# Mutating an antibody Fv against ferrous iron transport protein A

The target was ferrous iron transport protein A from an Acidobacteriota bacterium.

Target sequence: MHLVSSSDGHRPLSSLREGEHGVVVEMRAPEPGRADRLLALGVTPGARVTMVQTFPGVVFLCDQTKLAVERRVADAILVGPRWNRS

Starting Fv, numbered sequentially along each chain: VH: EVQLVESGGGLVQPGGSLRLSCVASGLSYYGYAMSWVRQAPGKGLEWVSAILLILNSTYYSDSVKGRFTISRDSSMNTLYLQMDSLRVEDTAVYFCARGRWLYDRSSGYYYLYPNYWGQGTLVTVSS VL: QSVVTQPPSVSAAPGQKVTISCSGGSFNDDDIVVSWYQQLPGTAPKLLIYDNDIRRSGIPDRFSGSKSGTSATLDITGLQTGDEADYYCGTSGGPTPSLVFGGGTKLTVL

All structures and binding changes described here are computational predictions, not experimental observations.

## 1. Mutations in CDR-H3 and CDR-L1

The first variant combined heavy-chain Y103->T + R105->N + S106->Y with light-chain D30->W. Y103 had made a backbone hydrogen bond to target P45, and R105 a salt bridge to target D63, while S106 and D30 only grazed target R48 and R85, respectively.

The variant was expected to bind more weakly than its parent, the starting design. No reliable pose emerged. Neutral asparagine cannot sustain a salt bridge, which may have contributed.

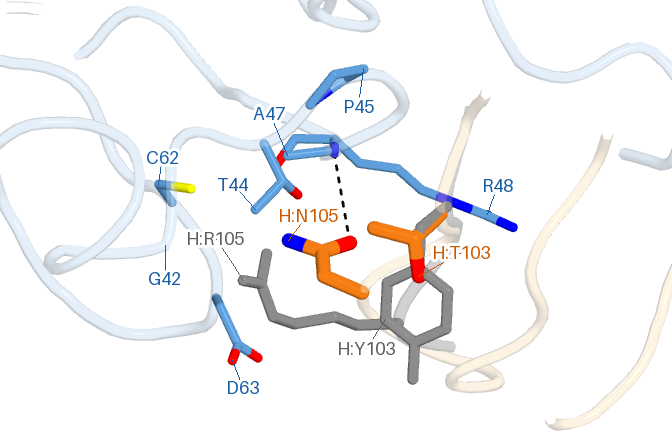
Heavy-chain R105->N + Y103->T near target P45, R48 and D63, with old side chains gray, new ones orange and target residues blue. Only one of the repeated predictions is pictured each time, with dashes for its possible hydrogen bonds; some don't hold up in repeat predictions, and the text doesn't count them.

## 2. Mutations across the heavy-chain loops

In heavy-chain G31->K + I54->L + R105->K + Y113->M, G31 had lain at the edge of target V25 and P45. I54 packed against target L39, R105 paired with target D63, and Y113 rested on target W83.

The set was predicted to reduce affinity sharply, and the complex could not be modelled confidently. Lysine kept the charge at 105 but lacks arginine's broad hydrogen-bonding group, one possible cause among several.

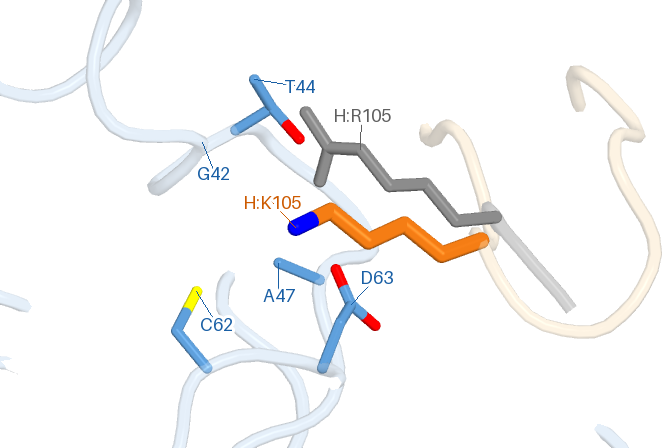
Heavy-chain R105->K near target T44 and D63, overlaid on the parent's pose.

## 3. Two CDR-H3 tyrosines

Heavy-chain Y103->F + Y111->F removed two hydroxyls. Y103 had bonded to target P45 through its backbone, and Y111 had no stable target contact.

Predicted affinity stayed level, and the parent was retained. F103 kept the backbone bond and F111 packed against target W83, so neither hydroxyl appeared essential.

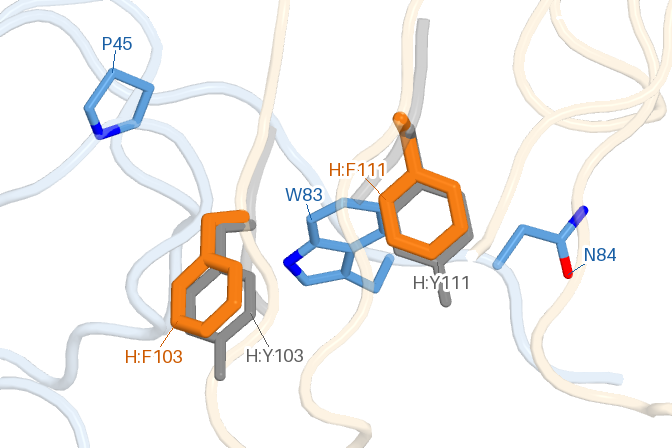
Heavy-chain Y103->F + Y111->F with target P45 and W83.

## 4. Conservative exchanges in four loops

Heavy-chain Y30->F + I54->L + L102->I accompanied light-chain D30->N. Y30, in CDR-H1, had packed against target V24, E26, M27, L39, T44 and P45 and hydrogen-bonded to the target V43 backbone. I54 met target L39, L102 met target P45, G46 and W83, and D30 skimmed target R85.

Much weaker binding was expected, and no dependable pose was found. Losing the hydroxyl or moving the aliphatic branch points may have disturbed a close fit.

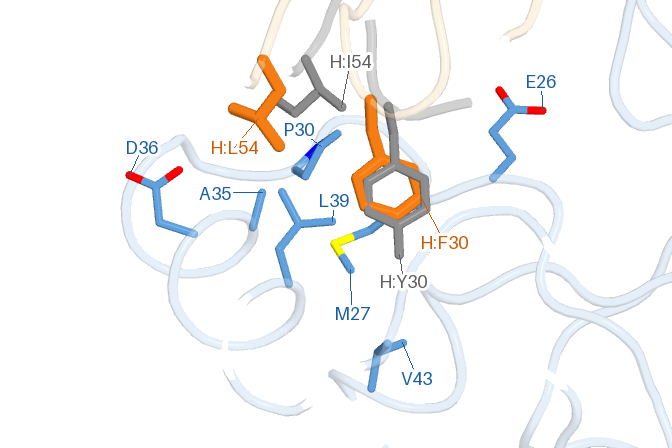
Heavy-chain Y30->F + I54->L near target M27, L39 and V43.

## 5. Aromatics in CDR-H3 and CDR-L1

Heavy-chain Y103->W + light-chain D30->Y enlarged the residue bonded to target P45 and another that brushed target R85.

The pair was predicted to preserve affinity and was not adopted. W103 retained the bond, while light-chain Y30 found no steady partner. Position 103 probably accepted different rings because it engaged through its backbone.

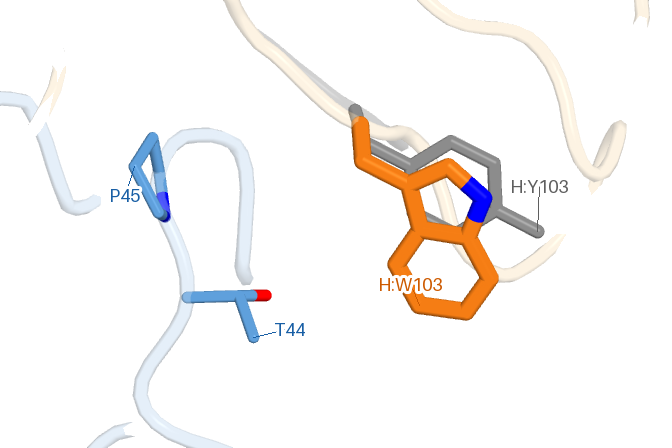
Heavy-chain Y103->W beside target T44 and P45.

## 6. Heavy-chain 106 and light-chain 33

Heavy-chain S106->P + light-chain V33->L altered CDR-H3 and CDR-L1 residues that lightly touched target R48 and W83, respectively.

Predicted affinity rose, and this variant became the parent. The pose shifted: P106 packed against target R48, while L33 had no stable contact. Heavy-chain Y32 gained a hydrogen bond to target E26, heavy-chain L102 exchanged target W83 for V25, and light-chain D51 also left W83. Proline may have stiffened the loop favorably, although its effect was not isolated.

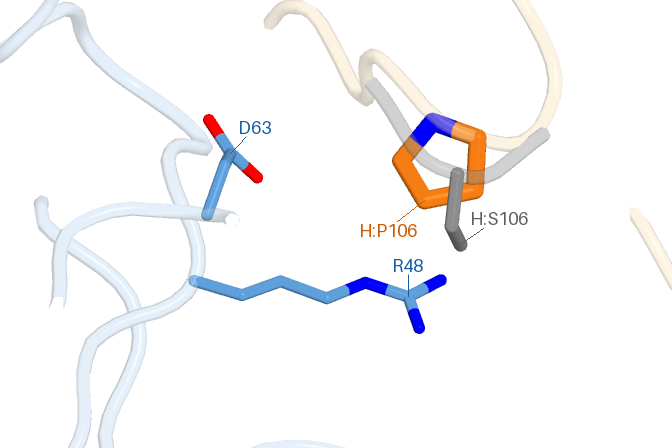
Heavy-chain S106->P near target R48 and D63.

## 7. Heavy-chain 32 and 104

Heavy-chain Y32->N + D104->W replaced the CDR-H1 tyrosine bonded to target E26 and the CDR-H3 aspartate salt-bridged to target R48.

The variant was expected to bind far more weakly than the parent, which was kept. No trustworthy pose was obtained. Asparagine may have been too short to reach target E26, and tryptophan offered no counter-charge to target R48.

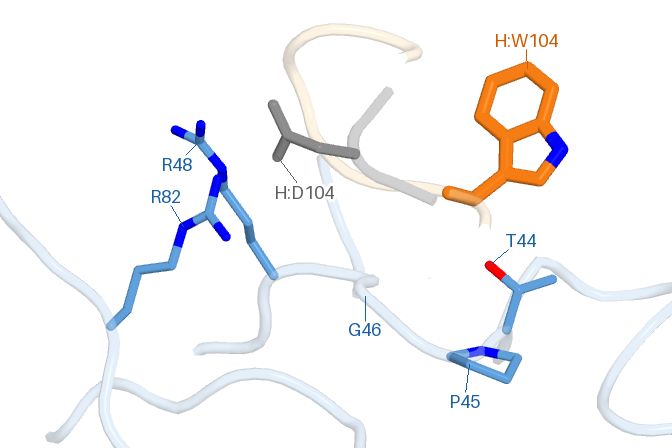
Heavy-chain D104->W near target G46 and R48, overlaid on the parent's pose.

## 8. Mutations in CDR-H1 and CDR-H3

Heavy-chain Y30->W + R100->N + W101->Y + Y103->H came next. Y30 had covered the target patch around M27 and L39, R100 lay against target H10 and V25, and W101 and Y103 both engaged target P45.

The combination was predicted to enhance affinity and was carried forward. W30 lost the hydrogen bond to target V43 but packed against it and reached target P30. N100 bonded to the target V25 backbone, while Y101 and H103 kept their predecessors' contacts. Heavy-chain Y29 and I54 gained packing against target P30 and P45, respectively. The larger indole plausibly covered this mostly nonpolar patch better, but the credit belonged to the whole set.

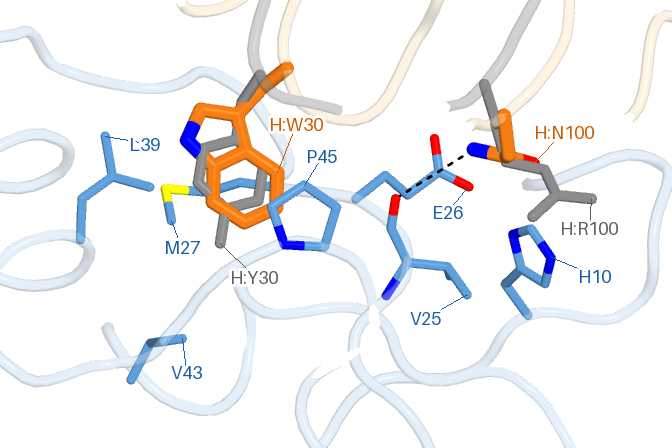
Heavy-chain Y30->W + R100->N with target V25, M27, L39 and V43.

## 9. Two light-chain aspartates

Light-chain D31->Q + D53->L removed a CDR-L1 salt bridge to target R85 and a CDR-L2 hydrogen bond to target N84.

Computed affinity was essentially unchanged, and the parent stood. Neither new residue held a target contact, though light-chain I54 gained one with target P81. The two polar interactions were probably dispensable.

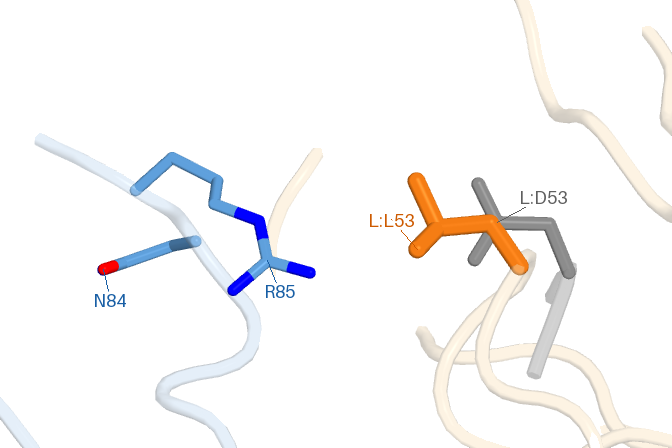
Light-chain D53->L near target N84 and R85.

## 10. Neighbors in CDR-H3

Heavy-chain Y101->L + L102->I changed a ring lying on target P45 and a leucine contacting target V25, P45, G46 and W83.

Binding was expected to be much weaker, with no credible pose, and the variant was dropped. Leucine lacks a flat face to lay against proline. L102->I had also appeared in variant 4, raising the possibility that β-branching fitted poorly here.

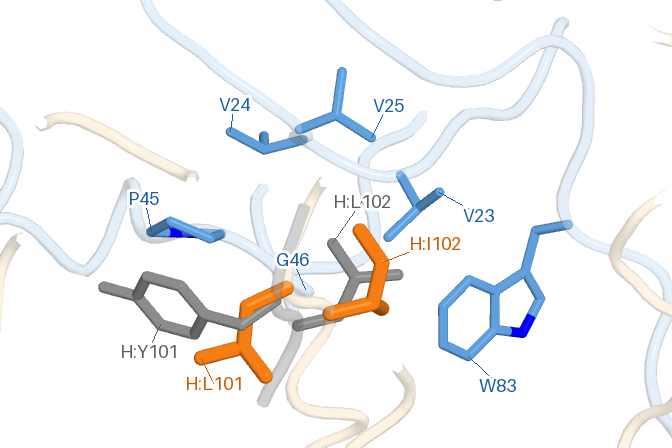
Heavy-chain Y101->L + L102->I near target V25, P45, G46 and W83.

## 11. Mutations in CDR-H1, CDR-H3 and CDR-L2

Heavy-chain S28->R + Y29->F + R105->Y was joined by light-chain I54->R. S28 had grazed target M27, Y29 packed against target P30, and I54 skirted target P81 and R82. R105 bonded to target G42 and T44 as well as D63.

The mutations were predicted to reduce affinity greatly and were discarded. The pose was unresolved, but tyrosine seemed unlikely to reproduce arginine's charged network.

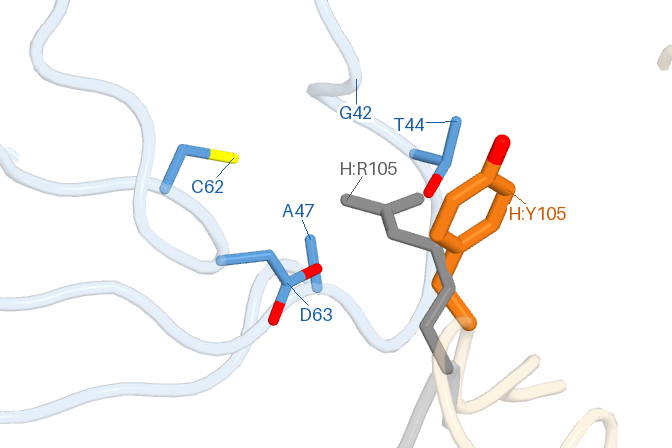
Heavy-chain R105->Y near target G42, T44 and D63, overlaid on the parent's pose.

## 12. Heavy-chain 54 and 113

In heavy-chain I54->Y + Y113->L, the CDR-H2 isoleucine had packed against target L39 and P45, while Y113 only brushed target W83.

Predicted affinity fell, so the parent remained. Y54 kept target L39, reached A35 and hydrogen-bonded to D36, but left P45. L113 had no steady contact, and heavy-chain Y29 and D104 lost their packing against target P30 and W83, respectively. The bulkier ring may have displaced more than it added.

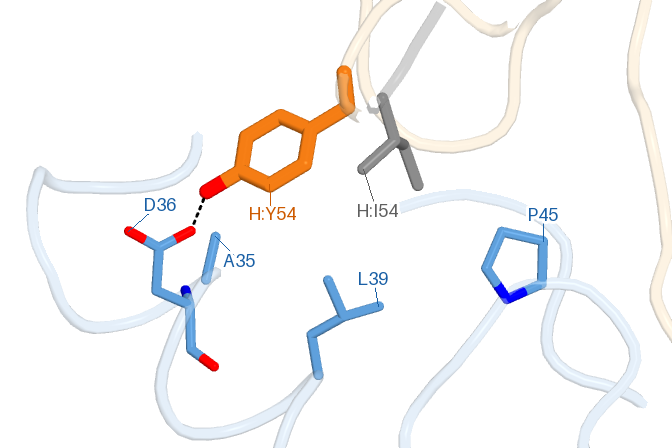
Heavy-chain I54->Y with target A35, D36, L39 and P45.

## 13. Two peripheral positions

Heavy-chain S28->L + light-chain R56->S altered CDR-H1 and CDR-L2 residues in marginal contact with target M27 and D8, respectively.

The variant was expected to bind far more weakly, gave no reliable pose and was set aside. Such slight contacts did not explain so large a loss.

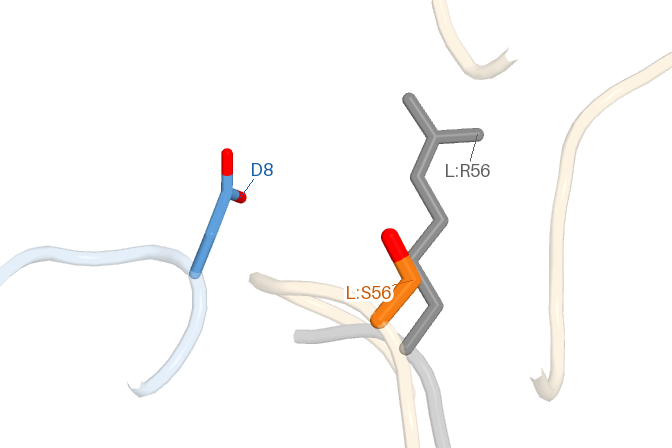
Light-chain R56->S beside target D8.

## 14. The charged pair in CDR-H3

Heavy-chain D104->Y + R105->E removed one charge and reversed another. D104 had formed salt bridges with target R48 and R85, and R105 with target D63.

The pair was predicted to lower affinity steeply and was not kept. No confident structure resulted. Tyrosine could not balance the target arginines, and glutamate was probably repelled by target D63.

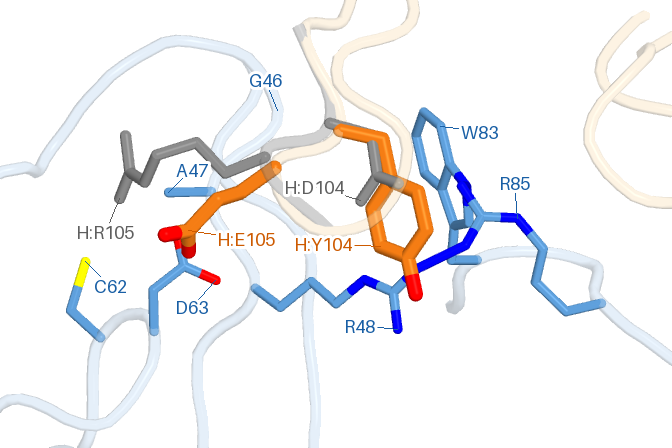
Heavy-chain D104->Y + R105->E near target R48, D63 and R85, overlaid on the parent's pose.

## 15. Three tyrosines and an asparagine

Heavy-chain Y29->R + Y111->K + Y113->V was combined with light-chain N52->M. Y29 had rested on target P30 and Y111 on target W83, while Y113 and N52 grazed target W83 and N84, respectively.

Computed affinity dropped sharply, without a dependable pose, and the parent was retained. Flexible, charged side chains may have been poor substitutes for rings packed against other rings.

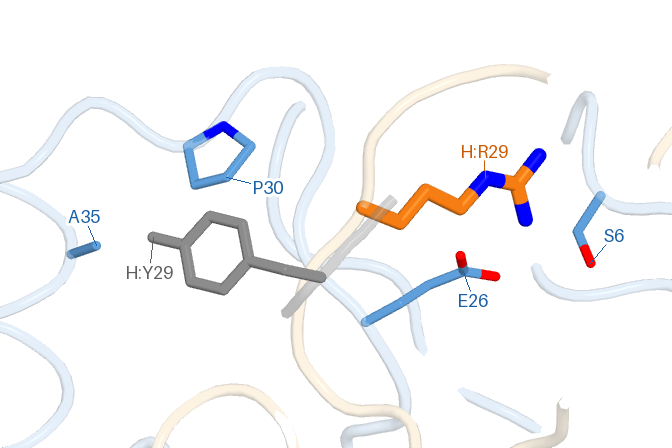
Heavy-chain Y29->R near target E26 and P30, overlaid on the parent's pose.

## 16. Two CDR-L2 positions

Light-chain D51->V + I54->M changed residues with only glancing contacts, D51 with target N84 and I54 with target P81 and R82.

The variant was expected to bind more strongly than the parent and replaced it. V51 packed against target W83 and M54 against target P81, although light-chain D53 lost its bond to target N84. Nonpolar side chains likely suited these two rings.

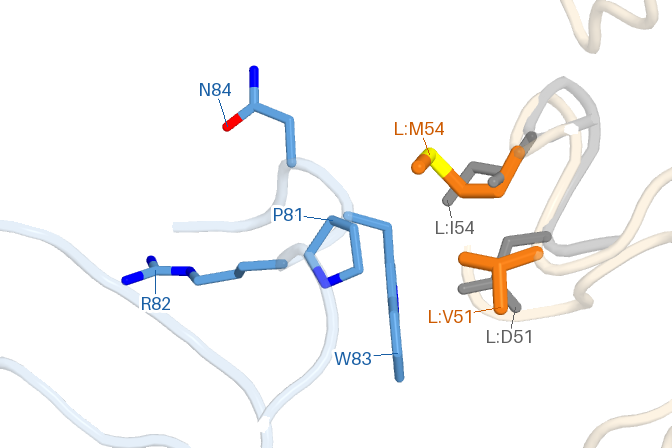
Light-chain D51->V + I54->M with target P81 and W83.

## The final design and the target's preferences

Variant 16 was the best overall, with a confidently modelled interface and much stronger predicted binding than the start. It carried heavy-chain Y30->W + R100->N + W101->Y + Y103->H + S106->P and light-chain V33->L + D51->V + I54->M.

Final sequences: VH: EVQLVESGGGLVQPGGSLRLSCVASGLSYWGYAMSWVRQAPGKGLEWVSAILLILNSTYYSDSVKGRFTISRDSSMNTLYLQMDSLRVEDTAVYFCARGNYLHDRPSGYYYLYPNYWGQGTLVTVSS VL: QSVVTQPPSVSAAPGQKVTISCSGGSFNDDDILVSWYQQLPGTAPKLLIYVNDMRRSGIPDRFSGSKSGTSATLDITGLQTGDEADYYCGTSGGPTPSLVFGGGTKLTVL

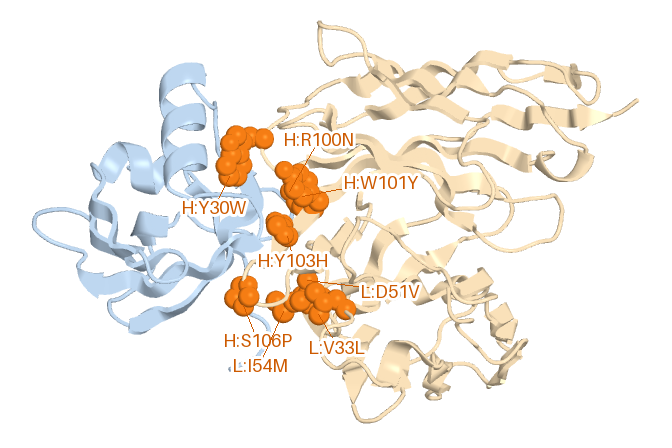
The final complex, with the target pale blue, the binder pale orange and side chains differing from the start as orange spheres.

The predictions favored nonpolar coverage of the target surface around M27, P30, L39 and P45. On the heavy chain this meant a large aromatic at 30, rings at 29 and 101, isoleucine at 54 and leucine at 102. Position 103 accepted several aromatics while keeping its backbone bond to target P45, and proline suited 106. Beside target W83 and P81, the favored residues were an aromatic at heavy-chain 111 and nonpolar side chains at light-chain 51 and 54.

The favored polar anchors were heavy-chain D104 opposite target R48, R105 opposite target D63, and Y32 opposite target E26. Every variant that replaced one of these, or heavy-chain I54 or L102, lost predicted affinity. Although those mutations were never tested alone, the predictions argued against removing the paired charges or reshaping the two aliphatic side chains, even conservatively.